Mutational analysis of a minibinder against a TRASH domain-containing protein

The target is a TRASH domain-containing protein from Percomorphaceae, or possibly one domain of it. The binder is an 82-residue minibinder.

Target sequence: MNFVCTLACSQEFKRVNNITGTCAYCKNERIIKDAKRIDNEDCFFCRDTCVILLRHQLKKKWGKHCESCAYCFSVSKTVVTAEYEGTYKEFCSEDCSSNYKIFCTCNETCSAR

Starting binder sequence: SKLSKKKRKLRIAKQFKKLMRLARYMSEKTFYYRVKRIFEKNGVSLSDKKLKLASTKLYRQSQFISEKNHMKAIRFIVKAIN

Predicted starting complex, target first:
């Protein structure tokens, strides 16, 4: 007999997705509105201003770095640059550059009709 | 036609949006077959390699609660298909 939680849990998930956690910038326990992967760590943020401030802090600390990987969207100290279709793209790793190439520049999609 | 492709891309994006909300309740393998089904229903043919990459990318981003991350991944996938 399971009458504890099936419907109630489903309704709570559907209506409100207000997960709390520690904000990576302000360190306060808050409702999390955004997340970024930074140097292979998942970082959570309570508001857009904290994201902006952390990005500024990383720019000061790391200088030129990968601010948003073109494939996985991670922020990384390491940056890999590659040219695709006349534009330069920045990646957090060679693996992401390779996956981008396979997915976005392969002719297989064109031959599919 | 350009309009027909745009309409299909919008339909696919809506279907992925719904799927990603459910990703927490399914295995990555189950999610893969649901992604495959969405592409098939909309007449998009991808190589197995591209299909796996698309599924992995969507599943990875579905672990974030924010729909902002979901929509970034969906737009990337939809923009990359013809």
């Amino acid at each position: 007999m399971n009458f504890v939680c099936t419907l109630a849990c489903s309704q709570e998930f559907k209506r409100v997705n207000n997960i709390t956690g520690t904000c990576a910038y302000c360190k306060n326990e808050r409702i999390i509105k955004d997340a970024k992967r930074i140097d292979n760590e998942d970082c959570f943020f309570c508001r857009d201003t904290c994201v902006i401030l952390l990005r500024h802090q990383l720019k000061k600390k790391w200088g030129k770095h990968c601010e948003s990987c073109a494939y996985c969207f991670s922020v990384s100290k390491t940056v890999v640059t590659a040219e695709y279709e006349g534009t330069y793209k920045e990646f957090c790793s060679e693996d992401c550059s390779s996956n981008y190439k396979i997915f976005c520049t392969c002719n297989e999609t064109c031959s599919a009709r | 036609s350009k309009l027909s492709k745009k309409k299909r891309k919008l339909r696919i994006a809506k279907q992925f949006k719904k799927l990603m909300r459910l990703a927490r309740y399914m295995s990555e393998k189950t999610f893969y077959y649901r992604v495959k089904r969405i592409f098939e229903k909309n007449g998009v043919s991808l190589s197995d390699k591209k299909l796996k990459l698309a599924s992995t990318k969507l599943y990875r981003q579905s672990q974030f609660i924010s729909e902002k991350n979901h929509m970034k991944a969906i737009r990337f996938i939809v923009k990359a298909i013809n």

The site combines a helical patch (N99, Y100, I102, F103, C104), an aromatic loop (Y71 to F73) and a largely charged strand (D34 to R37). In the starting design, binder helices 3 and 4 cover the helical patch and aromatic loop, while the binder loop joining them lies by the strand. All structures, and all gains or losses in binding, are computed rather than measured. Each design is made from and compared with the current lead, initially the starting design.

Design 1. R21->P in binder helix 1 is combined with L46->G in a loop. R21 only grazes target F13, and L46 has no consistent contact. Predicted binding is weaker, and no reliable binding mode emerges. Lost contacts hardly explain this. Proline can break a helix and glycine loosens a backbone, so either may disturb the binder's fold.

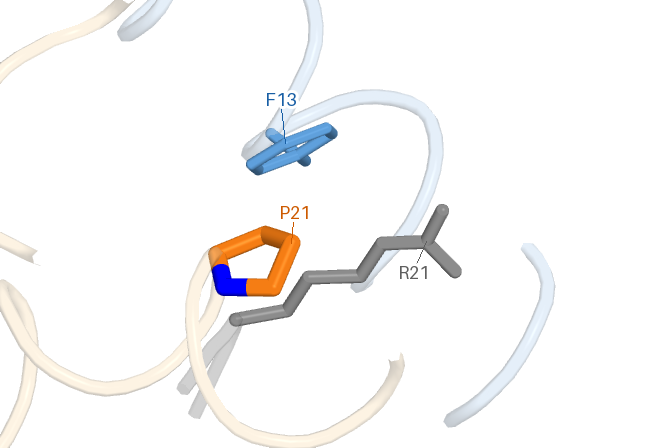
Close-up of R21->P near target F13, with the old side chain gray, the new one orange and target residues blue. Throughout, dashed lines are the polar contacts of just the one model drawn; the description keeps to bonds found in a majority of the models.

Design 2. K57->Y replaces a helix 3 lysine that hydrogen-bonds to the backbone of target Y71 and rests against target F73. The mutation is predicted to be damaging, and the binder cannot be placed with confidence. A rigid ring may be too bulky this close to the target's aromatic loop.

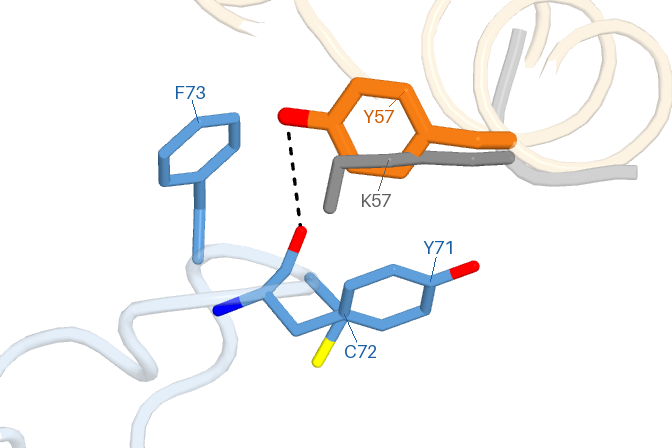
K57->Y beside target Y71, C72 and F73.

Design 3. N69->M removes a helix 4 asparagine that hydrogen-bonds to the backbone of target A35. Predicted affinity is higher, and this design becomes the current lead. Methionine lies against target F73, binder K57 now packs against target Y71, and binder Q61 bonds to the backbone of target C72. Binder K68 and K72 also no longer sit near the like-charged target K36. A longer side chain may let both helices settle more comfortably.

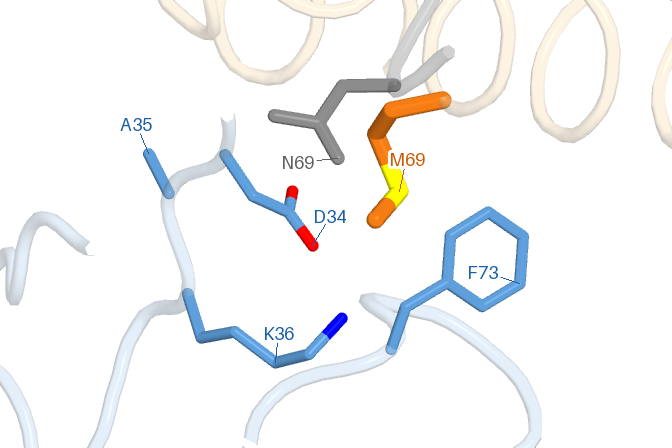
N69->M with target D34, A35, K36 and F73.

Design 4. K57->L and F64->L are made together. K57 both hydrogen-bonds to and packs against target Y71, while F64, in the connecting loop, touches target A35. The pair is predicted to be advantageous, and both mutations are carried forward. The binder shifts, with L57 meeting target Y71 and C72, and L64 fitting against target A35, R37 and D42. Binder R60 gains a backbone hydrogen bond with target R37, although binder I65 leaves target I32 and binder K72 again approaches target K36. Compact nonpolar side chains may allow a closer fit, but this design cannot divide the credit.

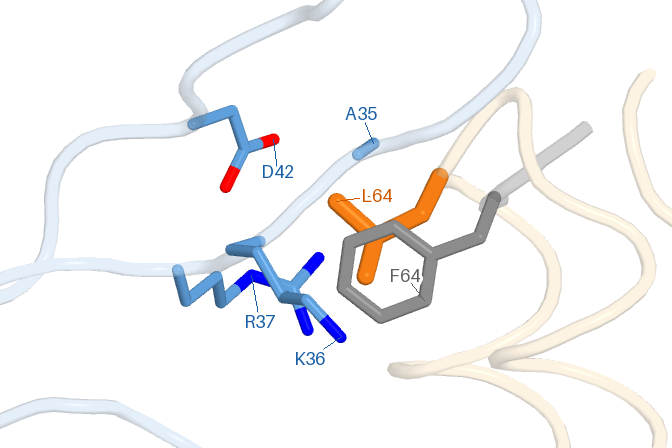
F64->L with target A35, K36, R37 and D42.

Design 5. L64->F is paired with K72->R. L64 contacts target A35, R37 and D42, and K72 in helix 4 lies against target F73, close to K36. Predicted binding is much weaker. F64 trades target R37 for F44, while R72 adds a hydrogen bond to target S68 but remains near K36. Binder R60 and S66 lose their hydrogen bonds to target R37 and D34, respectively. The fit along the strand appears disturbed, though either mutation could be responsible.

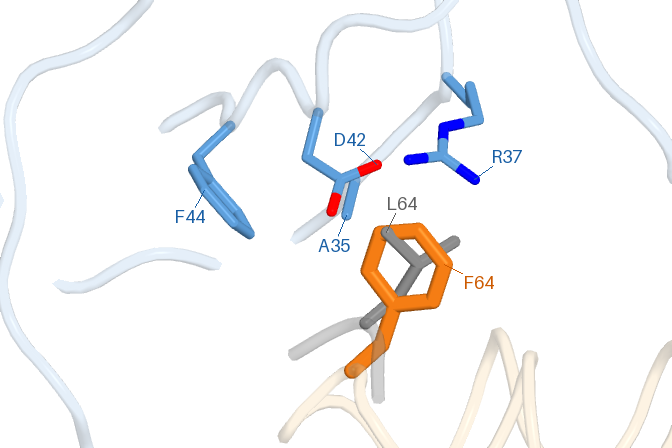
L64->F with target A35, R37, D42 and F44.

Design 6. R60->W and S66->H alter helix 3 and the connecting loop. R60 makes a backbone hydrogen bond with target R37 despite their like charges, and S66 nestles against target D34 and A35, hydrogen-bonding to D34. Predicted affinity is far lower, with no dependable model of the complex. One or both rings may crowd the strand.

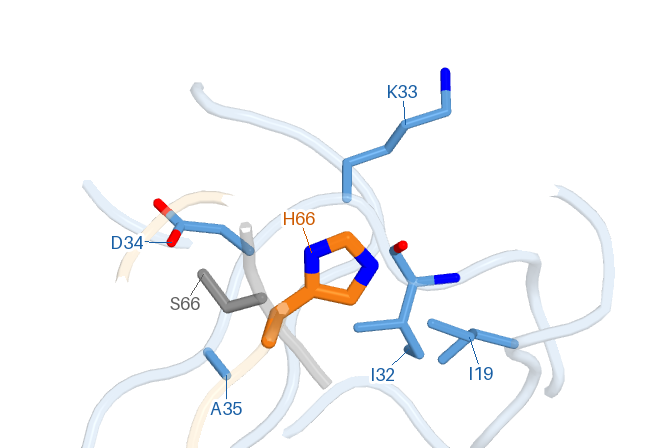
S66->H near target I19, I32, K33, D34 and A35.

Design 7. I77->V shortens a helix 4 residue that touches target F103. The mutation is predicted to be tolerated, without a gain, so the current lead keeps isoleucine. Valine still reaches F103, and binder L53 adds a backbone hydrogen bond with target Y71. The extra carbon of isoleucine seems dispensable.

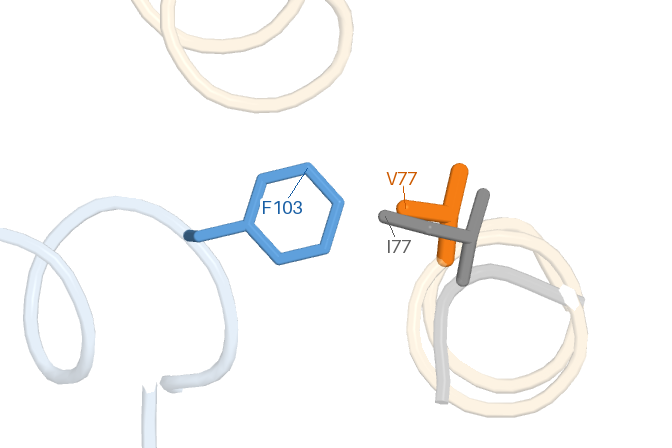
I77->V beside target F103.

Design 8. I65->P changes a connecting-loop residue that rests on target I19 and F44. Predicted binding is stronger, and the current lead now includes P65. Proline keeps the F44 contact and exchanges I19 for target A35. Its ring restricts the backbone, which may hold the loop in a shape that suits the strand while still supplying a nonpolar surface.

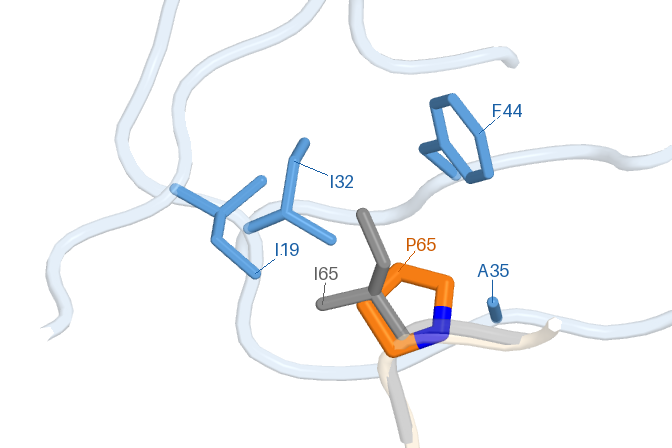
I65->P with target I19, I32, A35 and F44.

Design 9. F76->I replaces the helix 4 ring that sits among target Y71, F73, Y100, F103 and C104. The mutation is predicted to be severely damaging. Isoleucine misses Y100 and C104, and the binder moves. Binder K50, L57 and L64 lose their packing against target F103, C72 and R37, respectively, and a new salt bridge from binder K79 to target E85 does not compensate. A broad, flat ring is probably needed to fill this aromatic pocket.

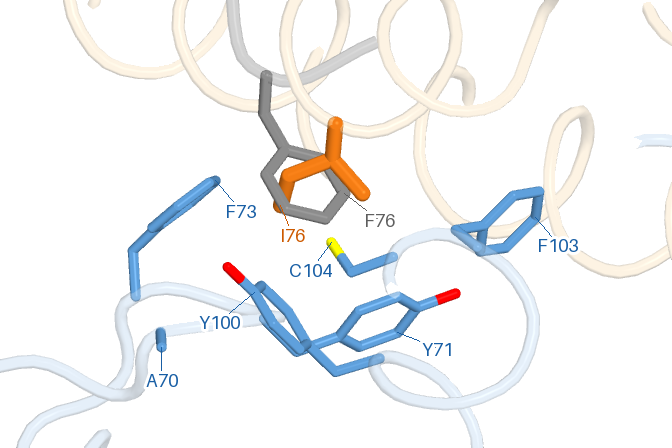
F76->I among target A70, Y71, F73, Y100, F103 and C104.

Design 10. M69->Q substitutes the methionine that lies against target F73. Predicted affinity is essentially unchanged, and methionine stays. Glutamine hydrogen-bonds to the backbone of target A35, as the original asparagine does, and binder Q61 gains a hydrogen bond to target R37. Since methionine and glutamine are both longer than asparagine, reach may matter more here than nonpolar character.

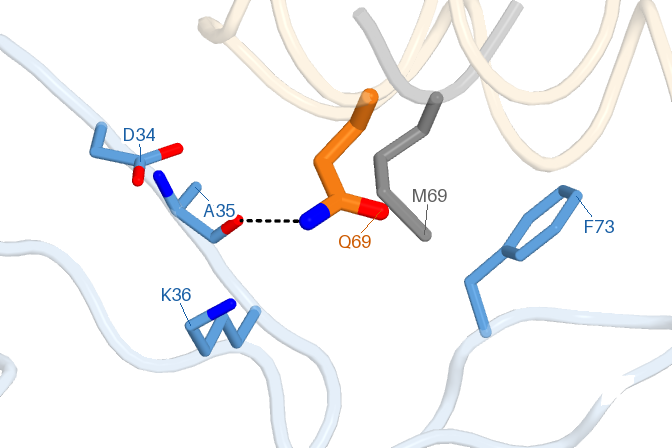
M69->Q with target D34, A35, K36 and F73.

Design 11. R24->K exchanges a binder loop residue that has no persistent contact with the target. The mutation is predicted to be neutral and is not retained. Lysine also forms no lasting contact, and it preserves the charge, so the interface probably registers little difference.

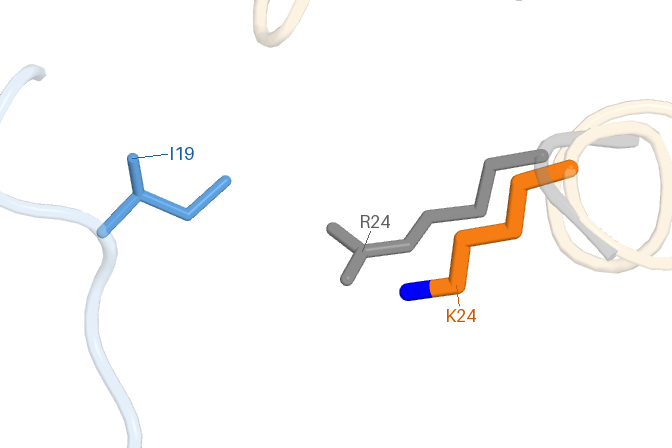
R24->K shown with target I19.

Design 12. L53->Q alters a helix 3 leucine that packs against target N99 and I102. Predicted binding is weaker. Glutamine hydrogen-bonds to N99 and touches target F103 but leaves I102, and binder L57 separates from target Y71 and C72. A polar amide seems a poor substitute for leucine on this mostly hydrophobic patch.

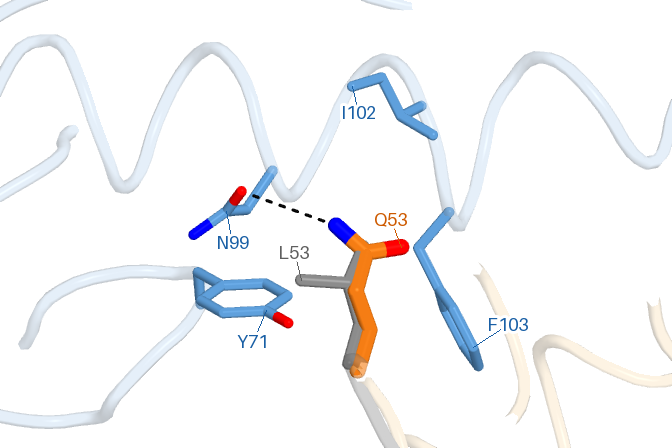
L53->Q with target Y71, N99, I102 and F103.

Design 13. L64->K puts a positive charge in place of the leucine lying against target A35, R37 and D42. Predicted affinity is much lower. Lysine forms a salt bridge with D42 but gives up the leucine's packing. Binder L57 loses target Y71 and C72, and binder P65 leaves target A35 while gaining I19. The charge pair apparently cannot replace a close nonpolar fit.

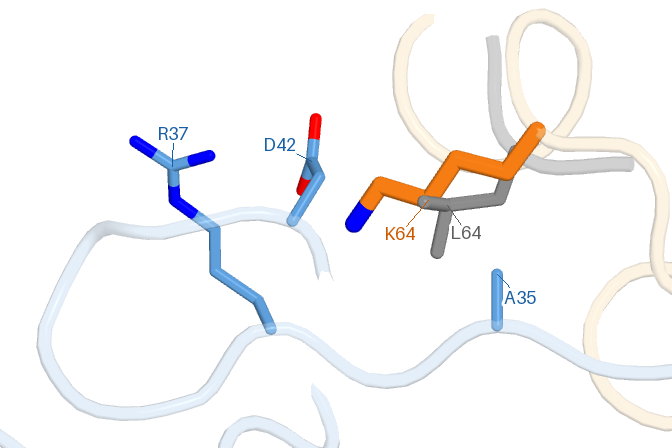
L64->K with target A35, R37 and D42.

Design 14. P65->A removes the loop proline that contacts target A35 and F44. The mutation is predicted to be damaging. Alanine merely brushes target I19, I32, D34 and A35, although binder K50 gains a contact with target C106. Both isoleucine and alanine fare worse than the proline they are compared with, which suggests that its constrained backbone helps alongside its packing.

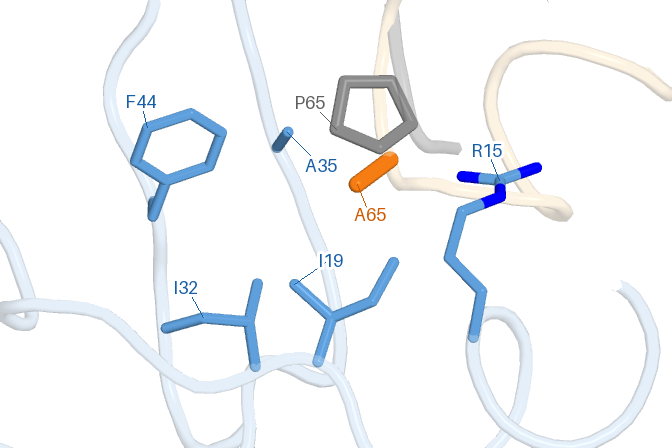
P65->A near target R15, I19, I32, A35 and F44.

Design 15. L53->M is combined with F76->S. L53 touches target N99 and I102, and F76 occupies the pocket of target Y71, F73, Y100, F103 and C104. Predicted binding is far weaker, and no trustworthy placement is found. Serine would leave the pocket largely empty, a plausible cause given design 9, but the effect of methionine is not isolated.

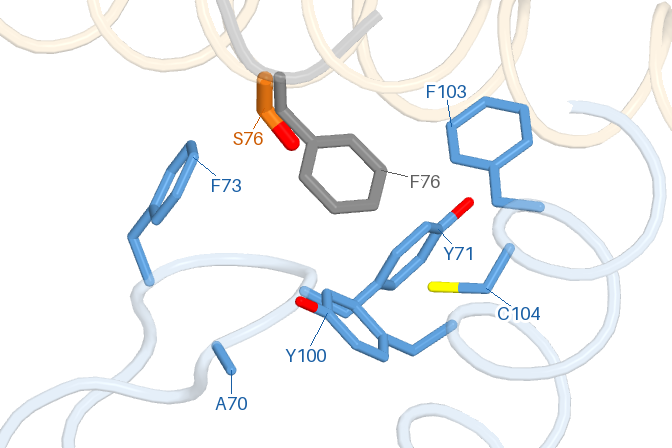
F76->S among target A70, Y71, F73, Y100, F103 and C104.

Design 16. K49->L replaces a helix 3 lysine that leans on target I102. The mutation is predicted to be tolerated but no better, and the current lead is unchanged. Leucine makes the same contact, suggesting that the hydrocarbon portion of lysine already supplies what this position needs.

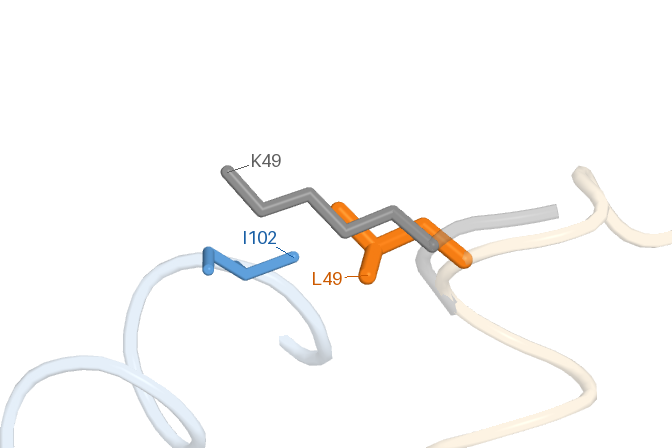
K49->L beside target I102.

Design 17. L64->F is now made alone, again replacing the leucine against target A35, R37 and D42. Predicted affinity is markedly lower. Phenylalanine touches the same residues, but binder P65 and S66 lose their packing against target A35, and binder L57 loses target C72. The larger ring probably holds its neighbors away from the target. This supports a contribution from F64->L in design 4.

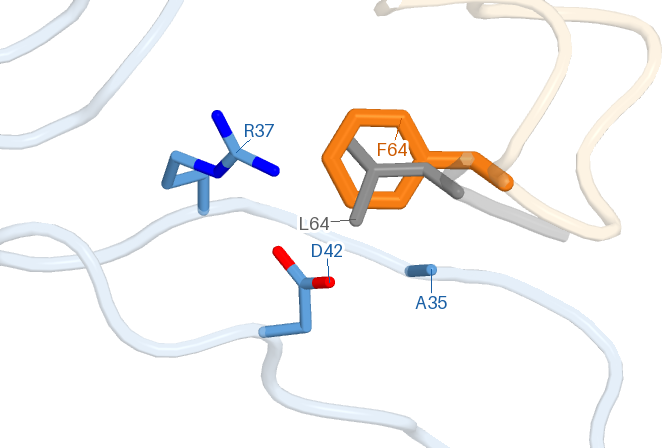
L64->F with target A35, R37 and D42.

Design 18. L64->Q places an uncharged polar side chain at the same contact with target A35, R37 and D42. The mutation is predicted to be highly damaging. Glutamine keeps A35 and hydrogen-bonds to D42, yet binder L57 loses target Y71 and C72, and binder P65 loses A35. Together with the lysine and phenylalanine results, this suggests that both the shape and the nonpolar character of leucine matter.

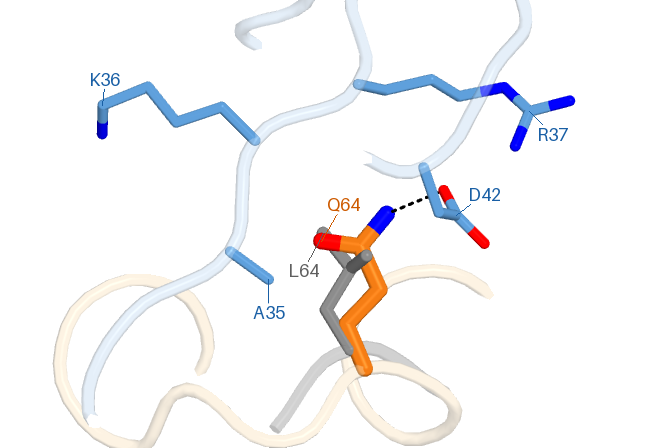
L64->Q with target A35, K36, R37 and D42.

The best binder overall is design 8, which carries K57->L, F64->L, I65->P and N69->M. Its predicted binding is far stronger than that of the starting design, and its interface is modelled with confidence.

Final binder sequence: SKLSKKKRKLRIAKQFKKLMRLARYMSEKTFYYRVKRIFEKNGVSLSDKKLKLASTLLYRQSQLPSEKMHMKAIRFIVKAIN

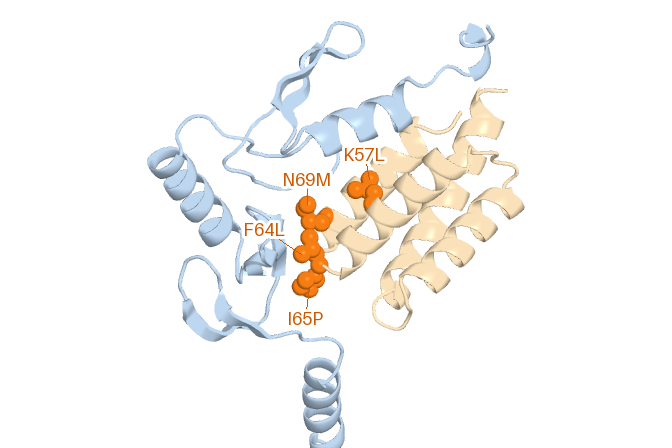
The whole final complex, with the target pale blue, the binder pale orange and side chains that differ from the start as orange spheres.

For this target, the predictions favor a well-fitted, largely nonpolar interface. Binder position 76 calls for an aromatic ring in the pocket around target Y71, Y100 and F103, and position 64 for leucine against target A35, R37 and D42. Proline is preferred at binder position 65, and leucine at 53 against target N99 and I102. Leucine also fits at binder position 57, though it is never tested alone. Binder position 69 accepts methionine or glutamine, and conservative or nonpolar swaps at 24, 49 and 77 make little difference.

The predictions argue against shrinking binder residues 65 or 76, against aromatic rings at 57 or 64, and against trading the packing at 53 or 64 for a hydrogen bond or salt bridge. Bulky residues at binder positions 60 and 66, and proline at 21 with glycine at 46, are disfavored as pairs.